The target is a DUF1798 family protein from Piscibacillus halophilus. The site in question is mostly helical, with a few loop residues, and mixes aromatic and aliphatic side chains with charged ones.

Target sequence: MRLTEEIKNRDLEEMHHRYFYERKFDRKNYDDFNLMKQEATPVFEKIEKWEEEANTHVHKLPIFPNQIKNTKDNIEIMILHSYFNDVRKKRFVELYQSVQYNLNLILDQ

The binder was a 118-residue nanobody (VHH), starting from this sequence: QVKLEESGGGLVQAGGSLRLSCAASGSTSSILTTGWFRQAPGKEREFVADIFKTLDLKYYADSVKGRFTIYRDNYKNTVYLQMNSLKPEDTAVYYCNAATKKGGIQYWGQGTQVTVSS

Folding the sequences together gives this model.
């Protein structure tokens, strides 16, 4: 489950840093939109590979398949919110904590 | 591989409407965004509209805002471009484009002709 550790320790922390400390991207600005797509594509790909791997081993994990899908969906939403800063801090932190909790369940095996 | 097939082009008088369709097949789960570009004779291909597959996040070129609407039907794996209040300058071949999660690889349709007569 190396991808789970990478997502938790690298990608989630980059999203957190981006949300709190980096320039807010403008959804109406085409250059910002394209830059976000370009930068985020490798992370979207990693999360897809992570979901495939997690589903392959789900019978050995302390979570259900729908939790894997929900975690993936939440990470993808967090990527977008981290660039556009378009949700309140409390909501972003709730998403971050929810994802981190599920990833820790997988890692503590 | 993703395969895109456009339809809905044609000849229409200024002020009229057309709806373009882009049906996706193949590895459609890899699609991140689907959009439309257009190219008039002797001009460079230009961006028209783009939409995320899983989120209702849309972007439009300034020249079409308020007149064109992009939307999707994920059940049919189809993205639509509703074009209203058409002008002669909208005359072009319209191409569907899908950007994928896999290394930023993009796929293009064959194009559909839209001709707006004055």

All structures and binding outcomes here were computed, not measured. Numbering runs sequentially along each chain and follows no antibody scheme. Each trial was made on the best design so far, which I call the baseline. The first baseline was the starting nanobody, which could not be placed on the target with confidence.

Trial 1 was F to G at position 52, in CDR2. Upon this mutation, the complex was predicted to form less readily. Neither version had a reliable pose, so contacts could not explain the loss, and F52 stayed.

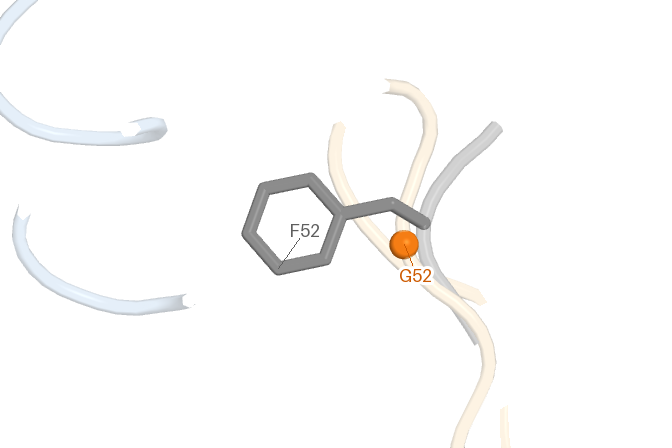
F to G at position 52, with the old binder laid onto the new pose and no target residue near enough to draw; close-ups show the old side chain in gray, the new one in orange and target residues in blue. Here and below, any dashes link polar atoms that lie close in one sampled model; the text counts only contacts that most of the models share.

Trial 2 was K to R at position 101, in CDR3. What this did to predicted binding was weaken it. The mutation preserved the positive charge, and the nanobody still had no dependable placement from which to read a cause. It was dropped.

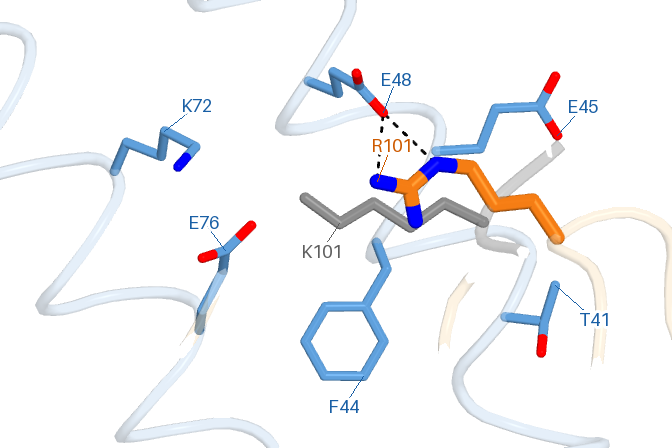
K to R at position 101, with target residues T41, F44, E45, E48, K72 and E76.

Trial 3 combined L to W at position 57 in CDR2 with A to Y at position 99 in CDR3. Once both were in, binding was expected to increase greatly over the baseline. A confident pose appeared, with W57 against the target's R27, L80 and F84, and Y99 lying on target K37 while hydrogen bonding to target T41. Tryptophan offers a broad face to hydrophobic groups and arginine, and tyrosine can cover a lysine's carbon chain while presenting a hydroxyl. Either mutation or both could have driven the gain, and both entered the baseline.

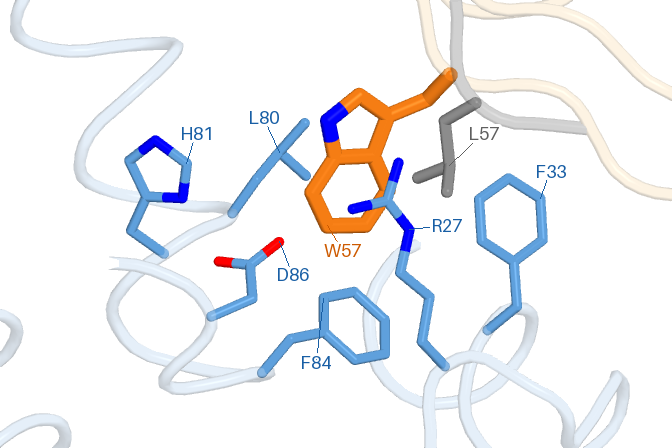
L to W at position 57, with target residues R27, F33, L80, H81, F84 and D86.

Trial 4 made two CDR2 mutations, D to M at position 50 and L to I at position 55. Against the baseline, this variant lost on predicted affinity. M50 touched the target's Y30 and F33 but could not replace the salt bridge from D50 to target K37, and the binder's T33 also lost its hydrogen bond to that lysine. I55 only grazed target L80, where L55 had packed. The binder's K101 gained a salt bridge to target E76 but came near the like-charged target K72. Stripping the target's K37 of polar partners was one plausible cost among several, and neither mutation was kept.

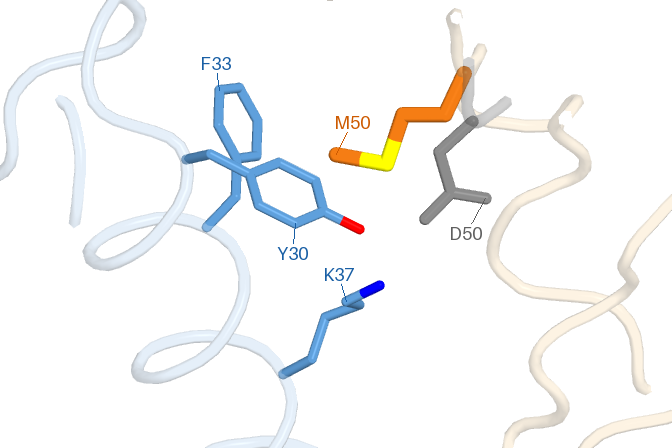
D to M at position 50, with target residues Y30, F33 and K37.

Trial 5 was I to T at position 105, in CDR3, and the model returned essentially unaltered binding. Neither side chain made lasting contact with the target, which probably explained the indifference. A hydrogen bond from the binder's Y59 to the backbone of target N29 disappeared at no evident cost. The baseline kept I105.

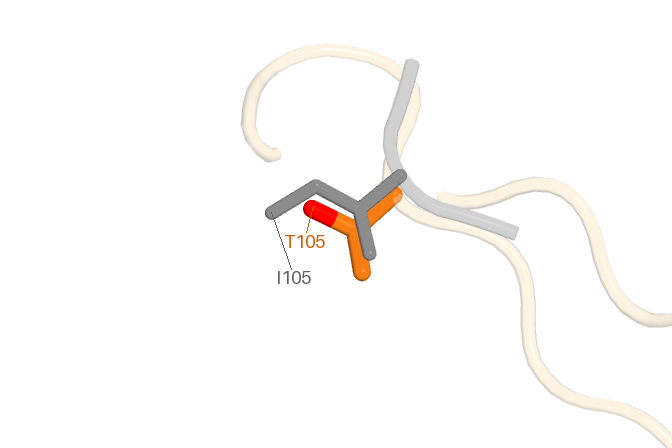
I to T at position 105, with no target residue close enough to be drawn.

Trial 6 was Y to H at position 99. Here the mutation kept predicted binding about steady. Histidine preserved the hydrogen bond to target T41 but gave up the packing on target K37. Meanwhile, the binder's D50 shifted from target F33 to Y30, adding a hydrogen bond, and its Y59 lost hold of target K28. A smaller polar ring seemed adequate, but with no clear gain, Y99 remained.

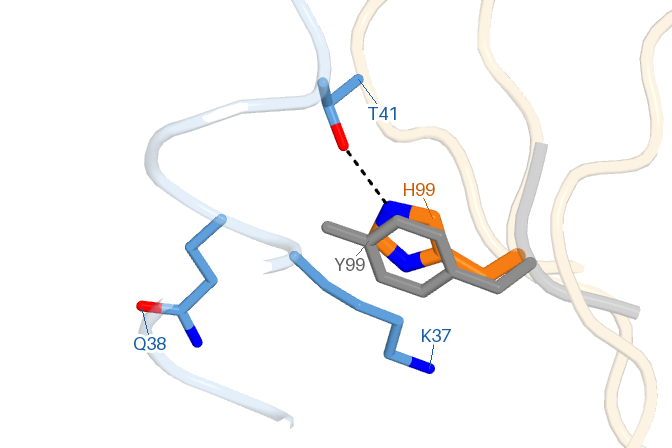
Y to H at position 99, with target residues K37, Q38 and T41.

Trial 7 was K to I at position 101, and upon this change the modelled complex formed more readily. Lysine had rested on the target's F44 and E45 and made a salt bridge with E48, whereas isoleucine simply lay against E45 and E48. The contacts did not readily explain the gain, although an exposed salt bridge can be worth little once the lysine has shed water and lost mobility. I101 was carried forward.

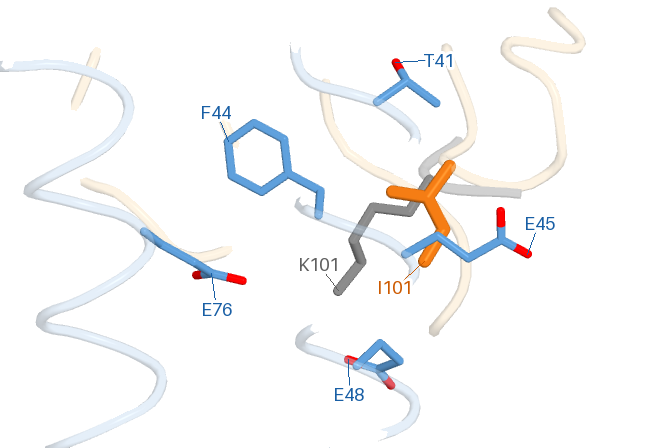
K to I at position 101, with target residues T41, F44, E45, E48 and E76.

Trial 8 paired L to Y at position 55 with Y to E at position 59, both in CDR2. What the pair did to predicted binding was weaken it severely. L55 had contacted the target's E76 and L80, and Y59 its R27 and F33, but the variant could no longer be placed reliably. Extra bulk at 55 or a charge replacing the ring at 59 might each have been responsible. Both were discarded.

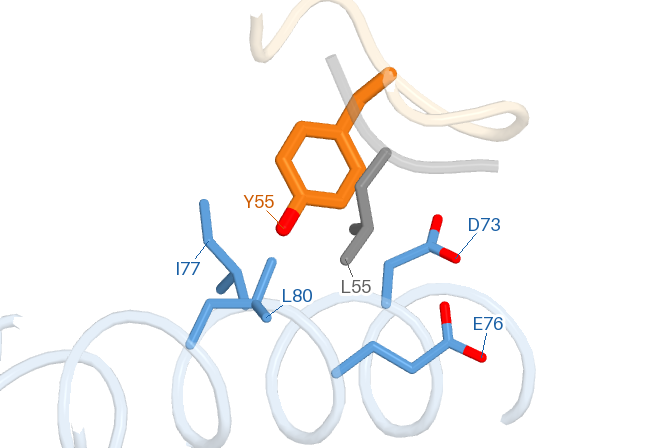
L to Y at position 55, with target residues D73, E76, I77 and L80.

Trial 9 was W to S at position 57. With serine there, binding was expected to fall far below the baseline. Tryptophan had spanned the target's R27, L80 and D86, while serine hardly reached L80. Because this mutation came alone, it was good evidence that the large ring supported the modelled interface. W57 stayed.

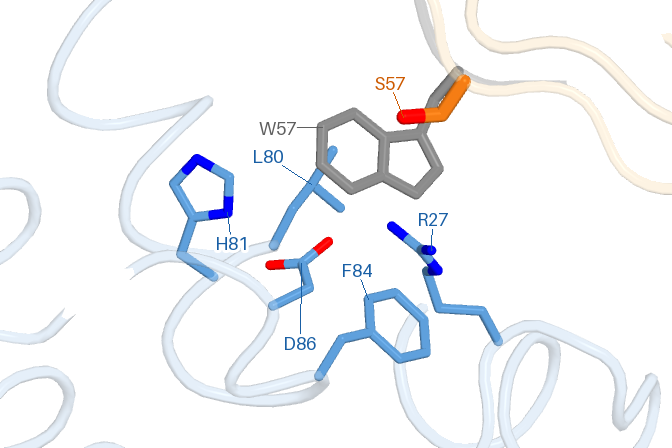
W to S at position 57, with target residues R27, L80, H81, F84 and D86.

Trial 10 combined D to H at position 50 with Y to S at position 59. Against the baseline, the variant lost heavily on computed affinity. H50 sat against the target's Y30 and F33 without the salt bridge to K37, and S59 kept target F33 but lost R27. Packing also shifted around the binder's L55 and I101. As in trial 4, losing the acid at 50 accompanied a decline, though its share could not be separated. The baseline was unchanged.

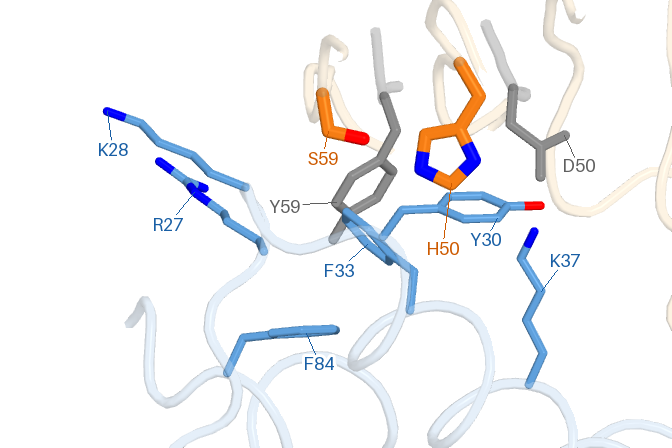
Y to S at position 59 and D to H at position 50, with target residues R27, K28, Y30, F33, K37 and F84.

Trial 11 was Y to R at position 59 plus G to L at position 104, in CDR3. The model reported badly impaired binding, and no trustworthy pose remained. Y59 had lain against the target's R27 and F33, so arginine there may have met charge repulsion. G104 had only brushed target T41, but leucine could have crowded or reshaped the loop. Neither was retained.

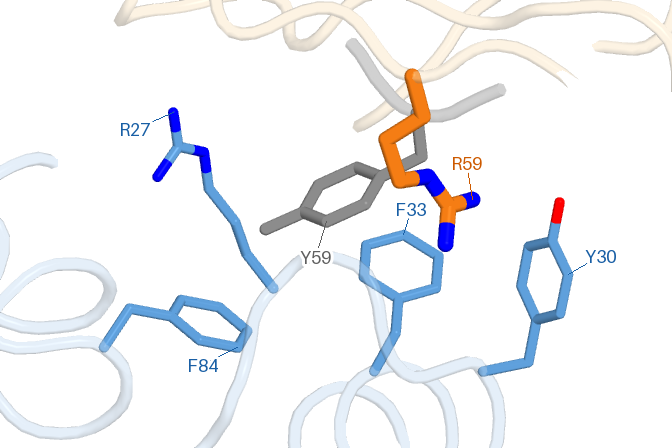
Y to R at position 59, with target residues R27, Y30, F33 and F84.

Trial 12 was K to R at position 102, in CDR3. Here predicted binding held roughly level. Lysine had made only glancing contact with target E45, while arginine formed a salt bridge with target E48, amid mixed gains and losses of packing elsewhere. The added ion pair brought no clear net benefit, so K102 stayed.

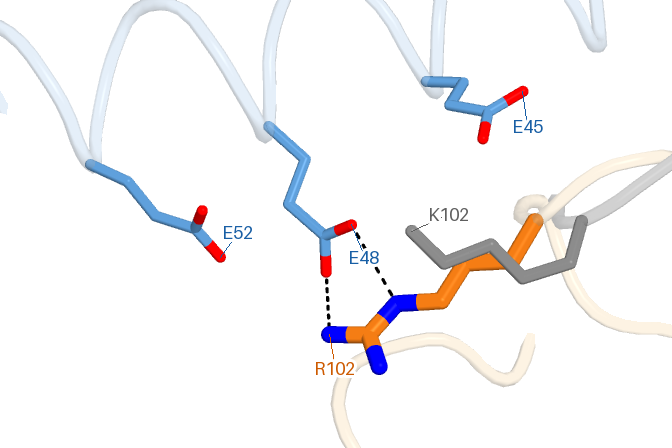
K to R at position 102, with target residues E45, E48 and E52.

Trial 13 was T to I at position 100, also in CDR3. Upon this mutation, the complex was predicted to form much less readily. Both residues scarcely touched target T41. The binder's I101 lost contact with target E48, and its F37 gained contact with target Y30. Those shifts hardly accounted for so large a drop, and the threonine may have helped shape the loop. It was kept.

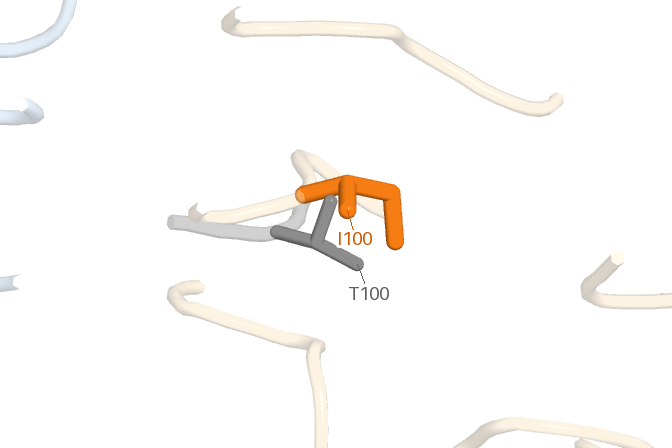
T to I at position 100, with no target residue near enough to show.

Trial 14 combined T to S at position 33, in CDR1, with Y to F at position 59. Once these were made, binding was expected to rise above the baseline. S33 kept the hydrogen bond to target K37 while giving up threonine's packing there. F59 retained the target's R27 and F33 and added Y30, suggesting that a plain ring suited this aromatic patch. Elsewhere, the binder's F52 gained target K37 and its T54 took over target E76 from L55, although its D50 left target F33 and its K53 approached the like-charged target K72. The credit could not be divided, and both mutations joined the baseline.

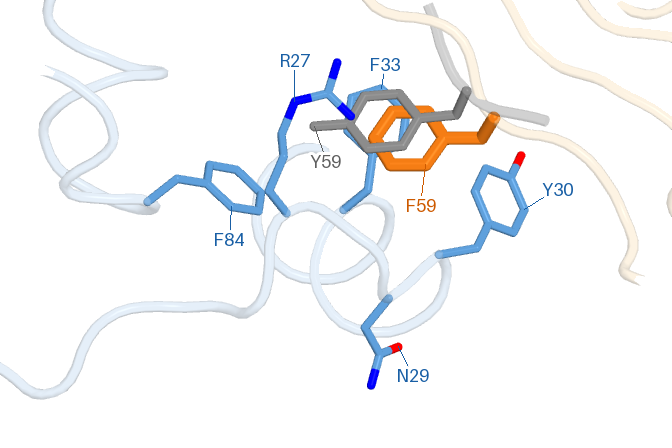
Y to F at position 59, with target residues R27, N29, Y30, F33 and F84.

Trial 15 was L to R at position 32, in CDR1, with K to Y at position 102. Against the baseline, this variant lost by a wide margin on predicted affinity. R32 kept leucine's contact with target F44 and added salt bridges to the target's E48 and E76, while Y102 settled against target E45. These favorable-looking contacts did not explain the result, though partly burying a charge beside a phenyl ring may have been costly. Both mutations were dropped.

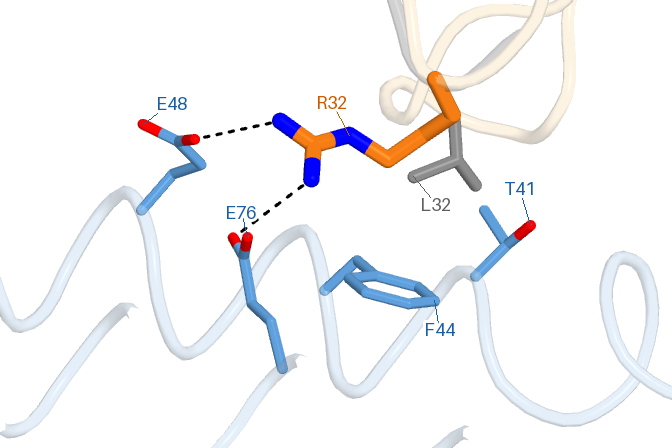
L to R at position 32, with target residues T41, F44, E48 and E76.

Trial 16 was I to S at position 101, for which the model gave improved binding. Isoleucine had been touching the target's F44, E45 and E48. Serine kept the first two and hydrogen bonded to E48, and the binder's K102 gained a salt bridge to the same glutamate. A small hydroxyl side chain probably suited this acidic patch and left room for its neighbor. S101 was carried forward.

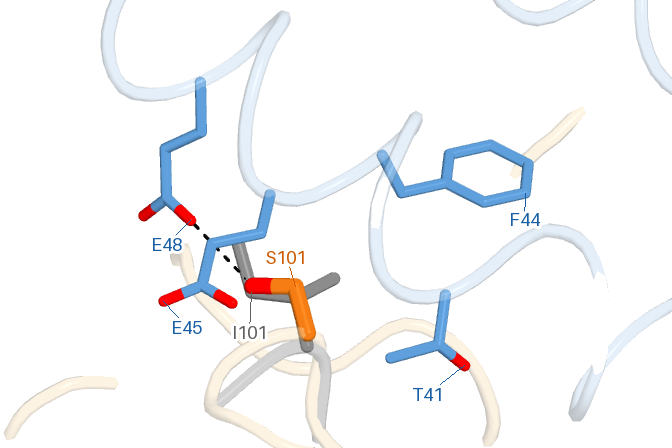
I to S at position 101, with target residues T41, F44, E45 and E48.

Trial 17 was G to N at position 103, in CDR3. Here the mutation left computed binding about where it was. Both residues only skimmed the target's T41 and E45, so the amide apparently found little to do, and the binder's L55 lost its packing on target L80. G103 remained.

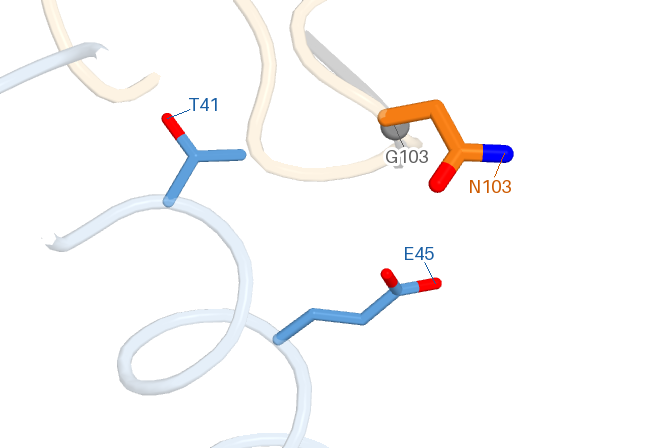
G to N at position 103, with target residues T41 and E45.

The best design overall came from trial 16 and was predicted to bind far better than the start, with a confident interface. It carried T to S at position 33, L to W at 57, Y to F at 59, A to Y at 99 and K to S at 101.

Final sequence: QVKLEESGGGLVQAGGSLRLSCAASGSTSSILSTGWFRQAPGKEREFVADIFKTLDWKFYADSVKGRFTIYRDNYKNTVYLQMNSLKPEDTAVYYCNAYTSKGGIQYWGQGTQVTVSS

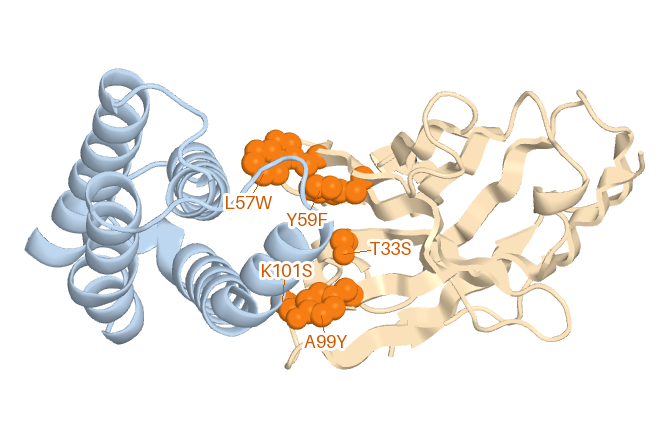
The final complex, with the target in pale blue, the binder in pale orange and side chains that differ from the start as orange spheres.

For this target, the predictions favored a CDR2 rich in aromatic and nonpolar surface. The clearest case was a large ring at 57, covering the target's R27, L80, F84 and D86. Alongside it, F59 met the target's Y30 and F33, F52 reached its F33, M36, K37, F44 and L80, and T54 and L55 lay along its I77 and L80. Outside that loop, the binder's L32 covered target F44 and its framework F47 met target Y30.

They also favored surrounding target K37 with an acid at 50, a small hydroxyl at 33 and a polar ring at 99 that could hydrogen bond to target T41. Near the target's E45 and E48, serine did best at 101, with lysine or arginine tolerated at 102. The single mutations to avoid were shrinking 52 or 57, isoleucine at 100 and arginine at 101. Replacing D50, L32, L55 or G104, or removing the ring at 59, also looked unfavorable, though only in paired mutations. Extra salt bridges to the target's glutamates were no dependable route to better predicted binding.